# Fitting a minibinder to a helix and strand of a NikR domain

The chemical problem at this site is that its hydrophobic side chains lie scattered among charged and polar ones, across a helix and a neighboring strand. A binder has to cover the nonpolar patches while accommodating arginine, lysine, glutamate and glutamine beside them. The target is a Bacteroidota protein containing the C-terminal nickel-binding domain of the transcription factor NikR, and the sequence used may be just one domain of it.

Target sequence: MEKKLGAILIVVQDRSAVLKLQEILTKYASIIKSRQGINMQDEGYSVITLVVQGDNDTLNALTGKLGRISGLQAKIISLNIKKEEI

The starting minibinder has 82 residues and faces the site mainly with its strands.

Starting design: SNVEILKAYFFPDGIGKYVAWLHAKAPPDTDKEEALEVAREKVIEKYGEEYEIDYDHPYPDEAFQDEDDPNLWYVVIYAKER

Predicted structure:
Amino acid sequence: MEKKLGAILIVVQDRSAVLKLQEILTKYASIIKSRQGINMQDEGYSVITLVVQGDNDTLNALTGKLGRISGLQAKIISLNIKKEEI
Amino acid sequence: SNVEILKAYFFPDGIGKYVAWLHAKAPPDTDKEEALEVAREKVIEKYGEEYEIDYDHPYPDEAFQDEDDPNLWYVVIYAKER
Repeated sequence: MEKKLGAILIVVQDRSAVLKLQEILTKYASIIKSRQGINMQDEGYSVITLVVQGDNDTLNALTGKLGRISGLQAKIISLNIKKEEI
Repeated sequence: SNVEILKAYFFPDGIGKYVAWLHAKAPPDTDKEEALEVAREKVIEKYGEEYEIDYDHPYPDEAFQDEDDPNLWYVVIYAKER
């Protein structure tokens, strides 16, 4: 019963990526525990941070789909969280 | 309406800005505008005490059909603080 906690940093460099990004994030909304966004308008990009929690296969599917979107970069950091058993 | 909201998720999307992500069940040939309106009603029902629909958002609200399950819909509704 392995449960992964992840943090995903997304930098949207091309506004054309936003529709596909929102579609994917909505599909995986059940594993997204928090979201924060900031528009770096003067820099020409937007930043989205996510905290996610779910099984390994679901997290890998999300990150794989994000990696295929042209016009953004995404990076994930994850940890395995296990309940202590008695 | 033949559009049933299954779940709603509500998150910050910038200063004073929010986004709702909804999962809905609906027939494959559902009118996208009908799905959007049902989703907006749900957002107002759940979050309307503090938030309102952001009709001035740079991106429009959108509805997407799942690639594998044609009865499963994803809806993006933008909101803002009252």

All structures and effects described here are computed, and none rests on a binding measurement. Each mutant is made from the best design so far, called the parent, and compared with it.

## P12Q

For binding to the target, P12Q is predicted to be harmful. In the binder's first strand, P12 makes a backbone hydrogen bond to target R35, whereas glutamine only grazes that residue. The proline ring restricts the backbone, so it probably holds this segment in position for the bond.

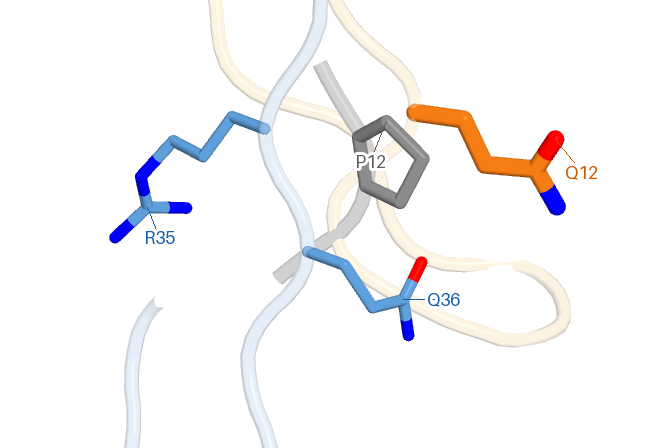
P12Q near target R35 and Q36, with the old side chain in gray, the new one in orange and target residues in blue. In every panel, a dashed line is a polar contact in that particular model; the text counts only contacts that most of the models share.

## E67Y

The E67Y mutant's predicted binding falls far below the parent's. Binder loop residue E67 forms a salt bridge with target K20, though it also lies near the like charge of target E23. Tyrosine removes both attraction and repulsion, and the complex can no longer be modelled with confidence. The lost charge or the added bulk could be responsible.

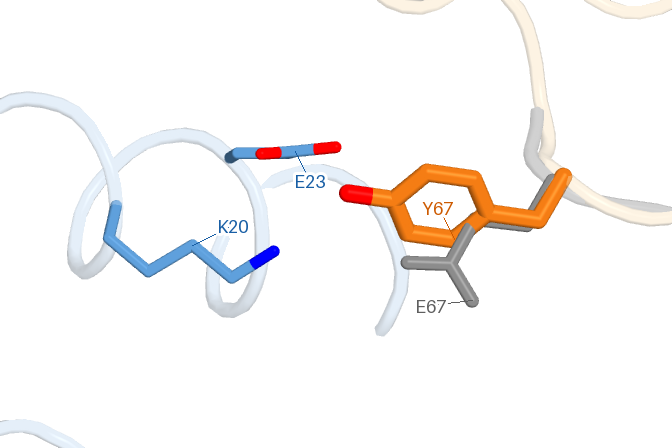
E67Y, superposed on the parent's pose, with target K20 and E23.

## Y59L

The predicted effect of Y59L on binding is detrimental. From a binder loop, Y59 hydrogen-bonds to target R15 and lies against both R15 and V18. Leucine keeps only the V18 contact. It suits the valine, but apparently cannot replace a ring and hydroxyl beside the arginine.

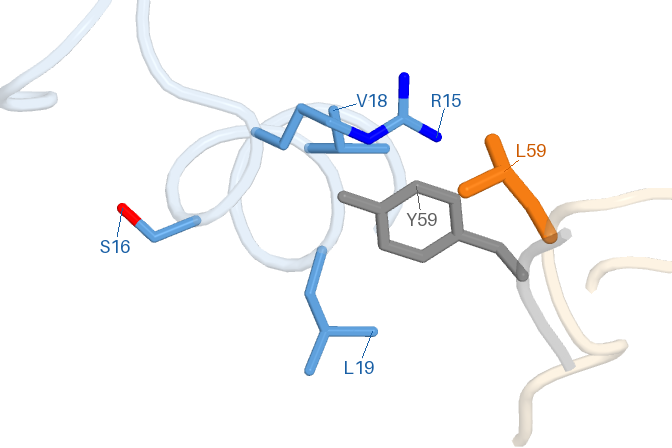
Y59L with target R15, S16, V18 and L19.

## F11W

If the binder takes on F11W, its engagement with the target is expected to weaken. F11, in the first strand, rests on target I32, S34 and R35. Tryptophan keeps these and adds target K33, while binder G14 gains a backbone hydrogen bond with target G37. These gains leave the decline unexplained.

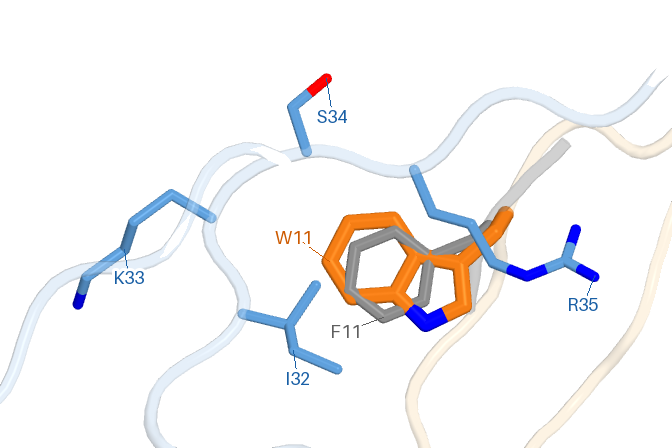
F11W with target I32, K33, S34 and R35.

## V19T

V19T is predicted to harm binding. Binder V19, in the second strand, packs against target R35, and with threonine there is no reliable pose. The two side chains are almost the same shape, which suggests that a hydroxyl is a poor substitute for a methyl beside the arginine.

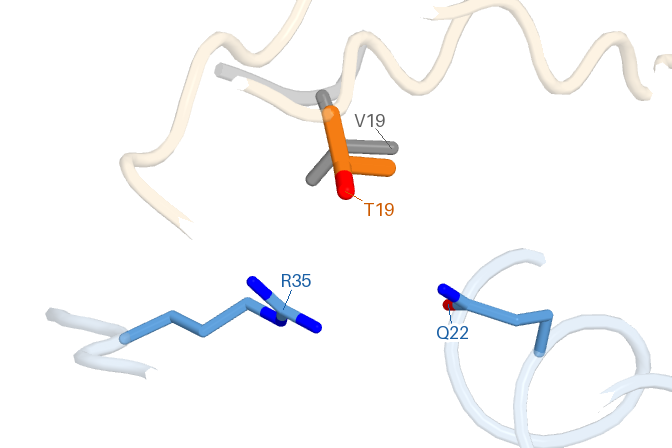
V19T with target Q22 and R35.

## V76H

The V76H mutant underperforms the parent in predicted binding. In the binder's fifth strand, V76 only brushes target Q22 and T26. Histidine reaches far enough to pack against Q22, but may pay for burying a polar ring or for replacing a good strand-forming residue.

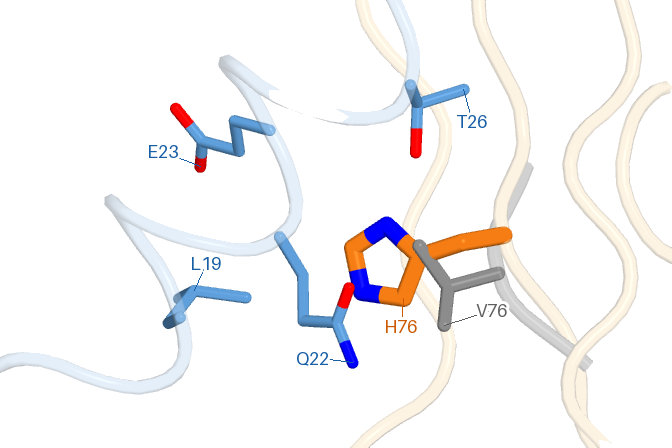
V76H with target L19, Q22, E23 and T26.

## F64R

The computed effect of F64R on binding is strongly detrimental. F64, in the binder's fourth strand, lies against target E23. Arginine might seem a natural partner for that glutamate, yet no trustworthy pose emerges. I infer that the flat, nonpolar ring serves better here than a flexible opposite charge.

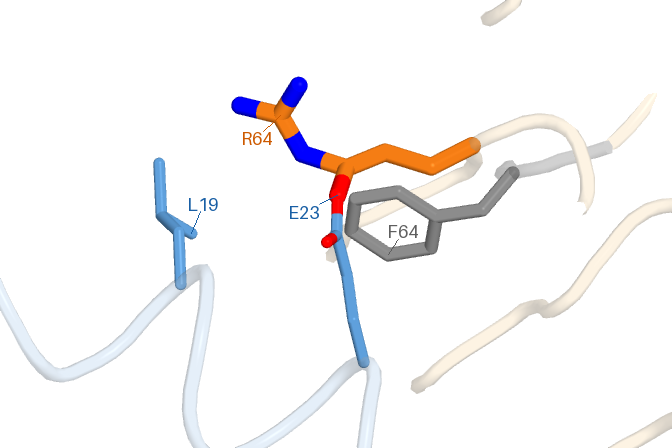
F64R with target L19 and E23.

## H23Y

With H23Y, the binder's engagement with the target is expected to be severely impaired. H23, in the second strand, sits against target T26 and hydrogen-bonds to its backbone. With tyrosine the binder's placement becomes uncertain. The longer ring probably cannot reproduce this close approach to the helix.

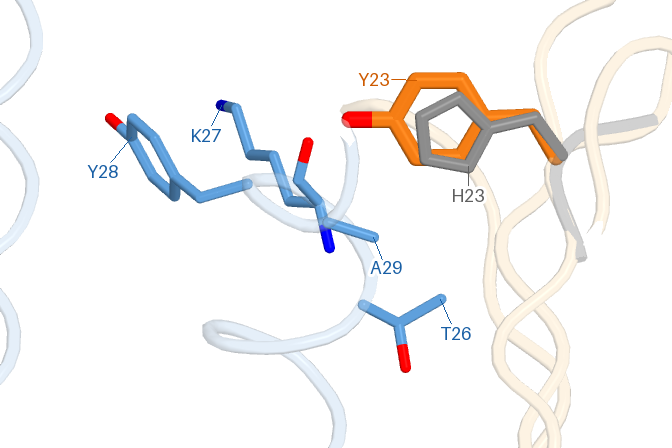
H23Y, superposed on the parent's pose, with target T26, K27, Y28 and A29.

## Y74E

Y74E is predicted to be very harmful to binding. Y74, in the binder's fifth strand, covers target T26 and K27. Glutamate could in principle pair with the lysine, but the mutant has no dependable pose. The ring's packing against threonine and lysine seems to be worth more than that possible pairing.

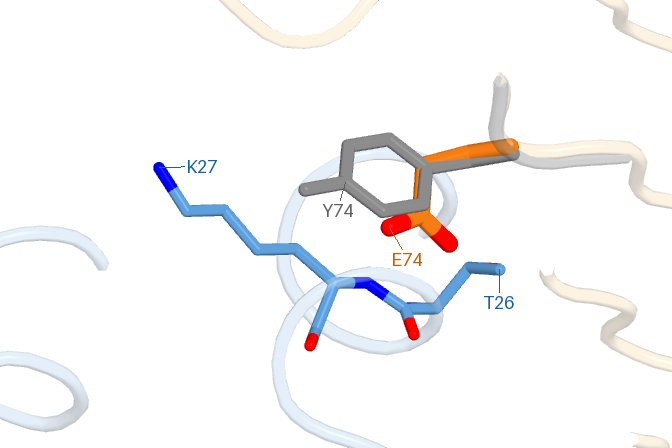
Y74E, superposed on the parent's pose, with target T26 and K27.

## D13E

The D13E mutant outperforms the parent in predicted binding. D13, in the binder's first strand, forms a salt bridge with target R35. Glutamate, longer by one methylene, gives up that bridge and only skims target Q22, R35 and G37. The contacts do not account for the gain, though they suggest the bridge is dispensable. D13E is carried forward as the new parent.

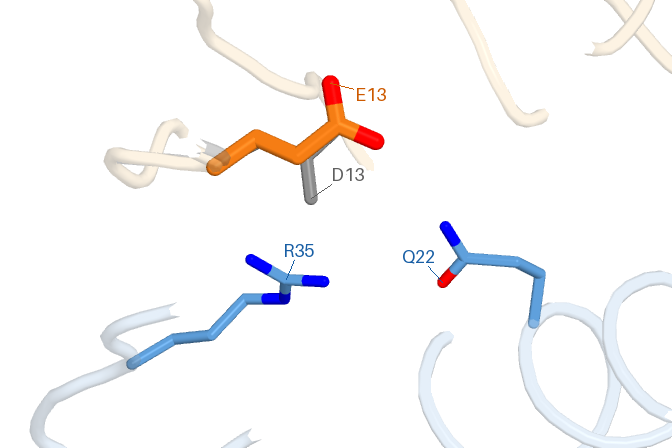
D13E with target Q22 and R35.

## Y74W

The predicted effect of Y74W on binding is sharply detrimental. Tryptophan replaces the tyrosine lying over target T26 and K27, and the complex loses any well-defined pose. An aromatic ring alone is evidently insufficient. The wider indole may not fit, or the tyrosine hydroxyl may matter in a way the contacts do not show.

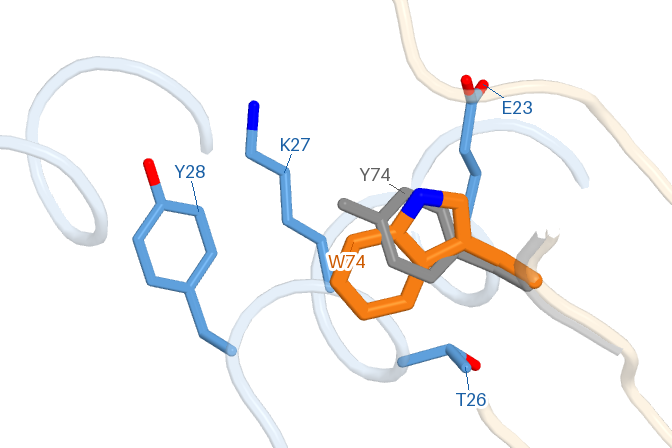
Y74W, superposed on the parent's pose, with target E23, T26, K27 and Y28.

## Y74D

If the binder takes on Y74D, its engagement is expected to suffer greatly. Aspartate offers little surface to replace tyrosine's packing on target T26 and K27, and again no convincing pose results. As with glutamate, a negative charge does not seem to compensate for the missing ring.

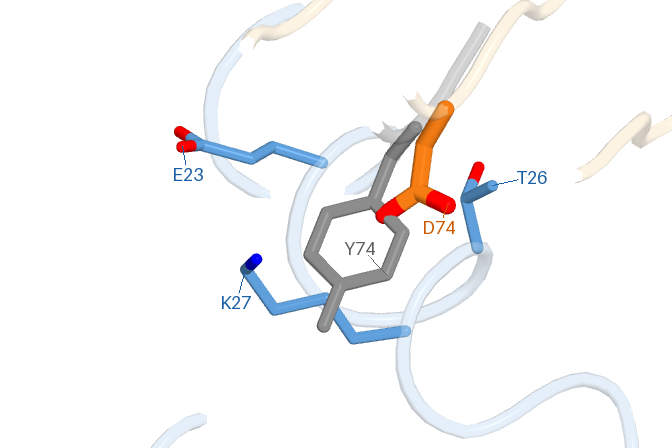
Y74D with target E23, T26 and K27.

## Y78P

For binding, Y78P is predicted to be highly damaging. Y78, in the binder's fifth strand, hydrogen-bonds to target Q22, while proline makes no lasting contact. Binder P12 and W21 also lose their hydrogen bonds to target R35 and Q22, respectively, and binder Y59 leaves target R15. Binder E13 gains a salt bridge with R35 and a backbone bond with target G37, and binder V19 packs on R35, but these do not rescue it. Proline lacks a backbone NH and probably distorts the sheet, so the hydroxyl alone cannot be blamed.

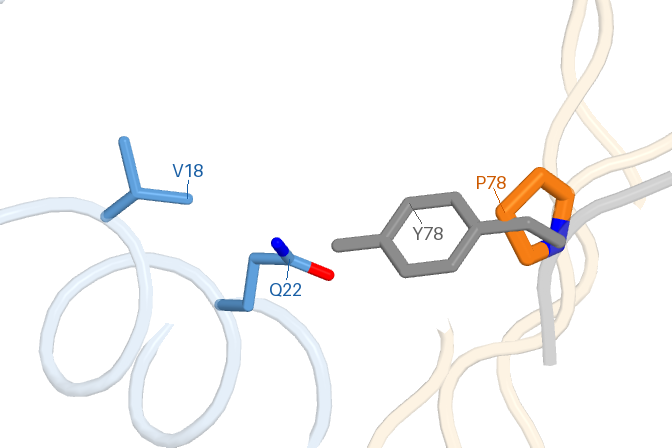
Y78P with target V18 and Q22.

## W21Y

The W21Y mutant's predicted binding surpasses the parent's. In the binder's second strand, W21 hydrogen-bonds to target Q22 and packs on L25, T26, A29, I32 and R35. Tyrosine lets go of I32 but keeps the rest, adding packing on Q22 and a hydrogen bond to R35. Binder E13 also gains a backbone bond with target G37, and binder V19 settles against R35. The smaller ring appears to cover the nonpolar patch while linking polar residues on the helix and strand. The parent now becomes D13E+W21Y.

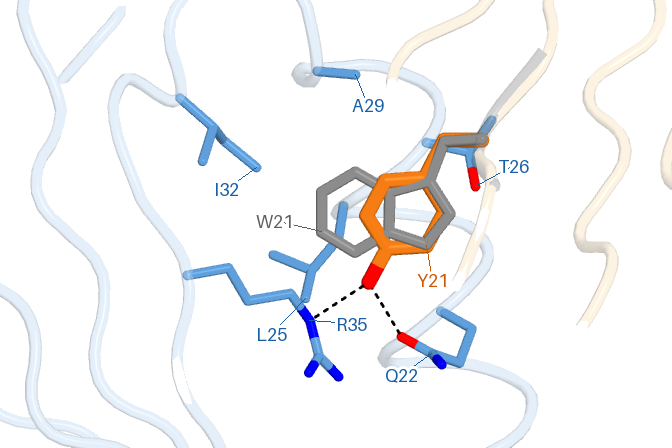
W21Y with target Q22, L25, T26, A29, I32 and R35.

## E62F

The computed effect of E62F on binding is about neutral. E62, in the binder's fourth strand, touches target L19, and phenylalanine extends this to Q22 and E23. However, binder H23 and F64 lose their packing on target T26 and L19, respectively, and binder D66 loses its salt bridge with target K27. Gains and losses plausibly cancel, and the parent keeps E62.

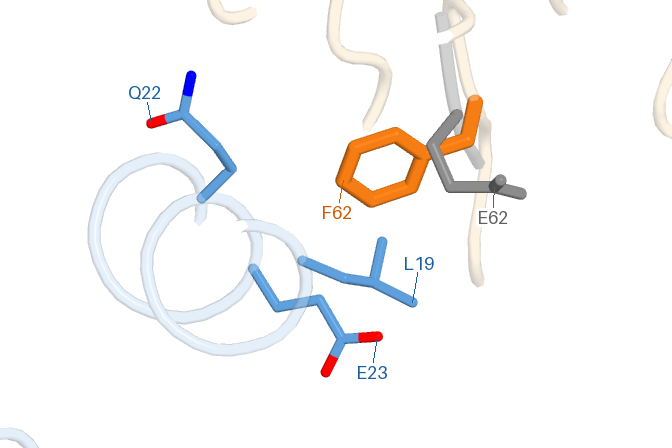
E62F with target L19, Q22 and E23.

## H23K

With H23K, engagement with the target is expected to decline. Histidine's packing and backbone hydrogen bond at target T26 give way to similar lysine contacts at target K27, and the salt bridge from binder D66 to K27 disappears. The added positive charge may disturb that pair. Taken with H23Y, this suggests that the compact histidine is particularly well matched to T26.

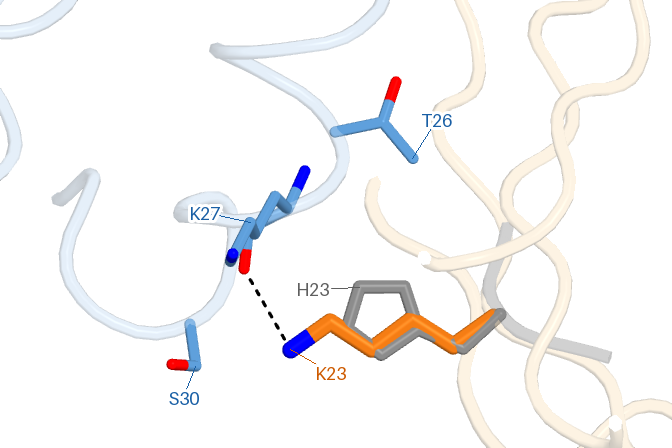
H23K with target T26, K27 and S30.

## S1G

S1G is predicted to be harmful to binding. Neither serine nor glycine at the binder's N-terminus makes a persistent contact with the target. Elsewhere, binder Y59 gains a hydrogen bond to target S46, and binder P60 packs on target L19. Nothing in these contacts explains the loss.

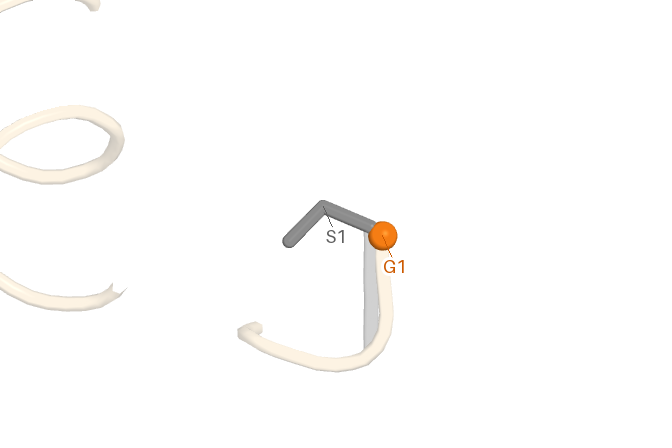
S1G, with no target residue close enough to be drawn.

## E62M

The E62M mutant's predicted binding trails the parent's. Methionine keeps glutamate's contact with target L19 and adds E23, while binder P60 also meets L19. In exchange, binder Y21, H23 and F64 lose their packing on target R35, T26 and L19, respectively. As with phenylalanine, a hydrophobic residue here seems to gain local contact at its neighbors' expense, this time at a net cost.

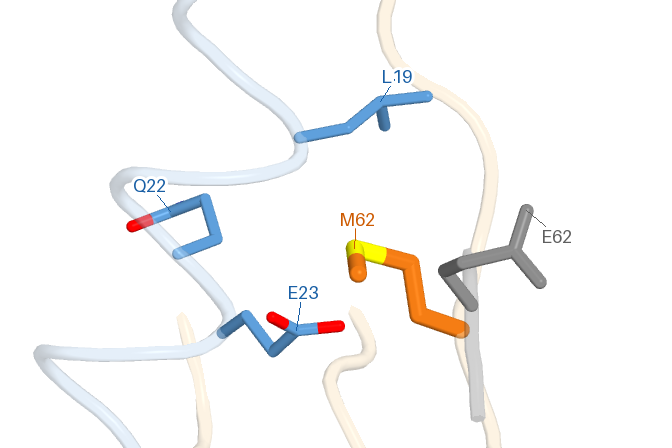
E62M with target L19, Q22 and E23.

## Y74Q

The predicted effect of Y74Q on binding is unfavorable. Glutamine still packs against target T26 and K27, as tyrosine does, and the penalty is milder than with glutamate, aspartate or tryptophan. A neutral side chain of moderate size can apparently occupy the position, but probably covers it less well than the tyrosine ring.

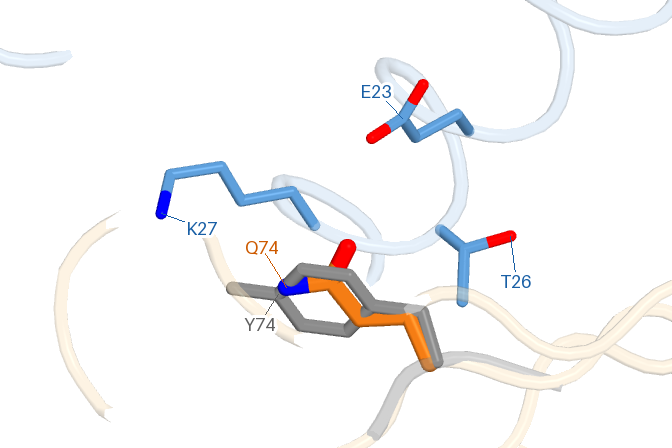
Y74Q with target E23, T26 and K27.

## The resulting design

The best design overall is D13E+W21Y. It is predicted to bind far better than the starting design, and its interface is modelled with confidence.

Final design: SNVEILKAYFFPEGIGKYVAYLHAKAPPDTDKEEALEVAREKVIEKYGEEYEIDYDHPYPDEAFQDEDDPNLWYVVIYAKER

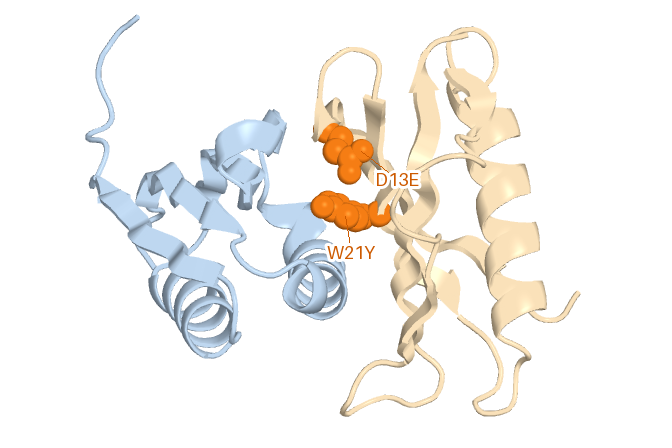
The final complex, with the target in pale blue, the binder in pale orange and the side chains changed by D13E+W21Y as orange spheres.

## What this target wants from a binder

Along the target helix, the predictions favor rings of particular sizes. Binder position 21 does better with tyrosine than tryptophan, covering target L25, T26 and A29 while hydrogen-bonding to Q22 and R35. Around target T26 and K27, the binder does best with histidine at 23 and tyrosine at 74. Binder Y59 covers target R15 and V18, F64 covers L19 and E23, and V76 and Y78 meet Q22.

Along the target strand, the predictions favor phenylalanine at binder position 11 and valine at 19 for packing on target R35, with proline at 12 for the backbone bond to it. Glutamate is preferred to aspartate at 13, where the final model has a backbone bond with target G37. An acidic binder loop completes the interface, with D66 paired to target K27 and E67 now paired to target K65, though D66 itself is never varied.

The predictions argue against replacing a packed ring with a charge just because an opposite charge lies nearby, and against proline at binder position 78. They also disfavor larger rings at 11, 23 and 74. Extra contact alone is a poor guide, since the changes at 11, 62 and 76 all add some without improving predicted binding.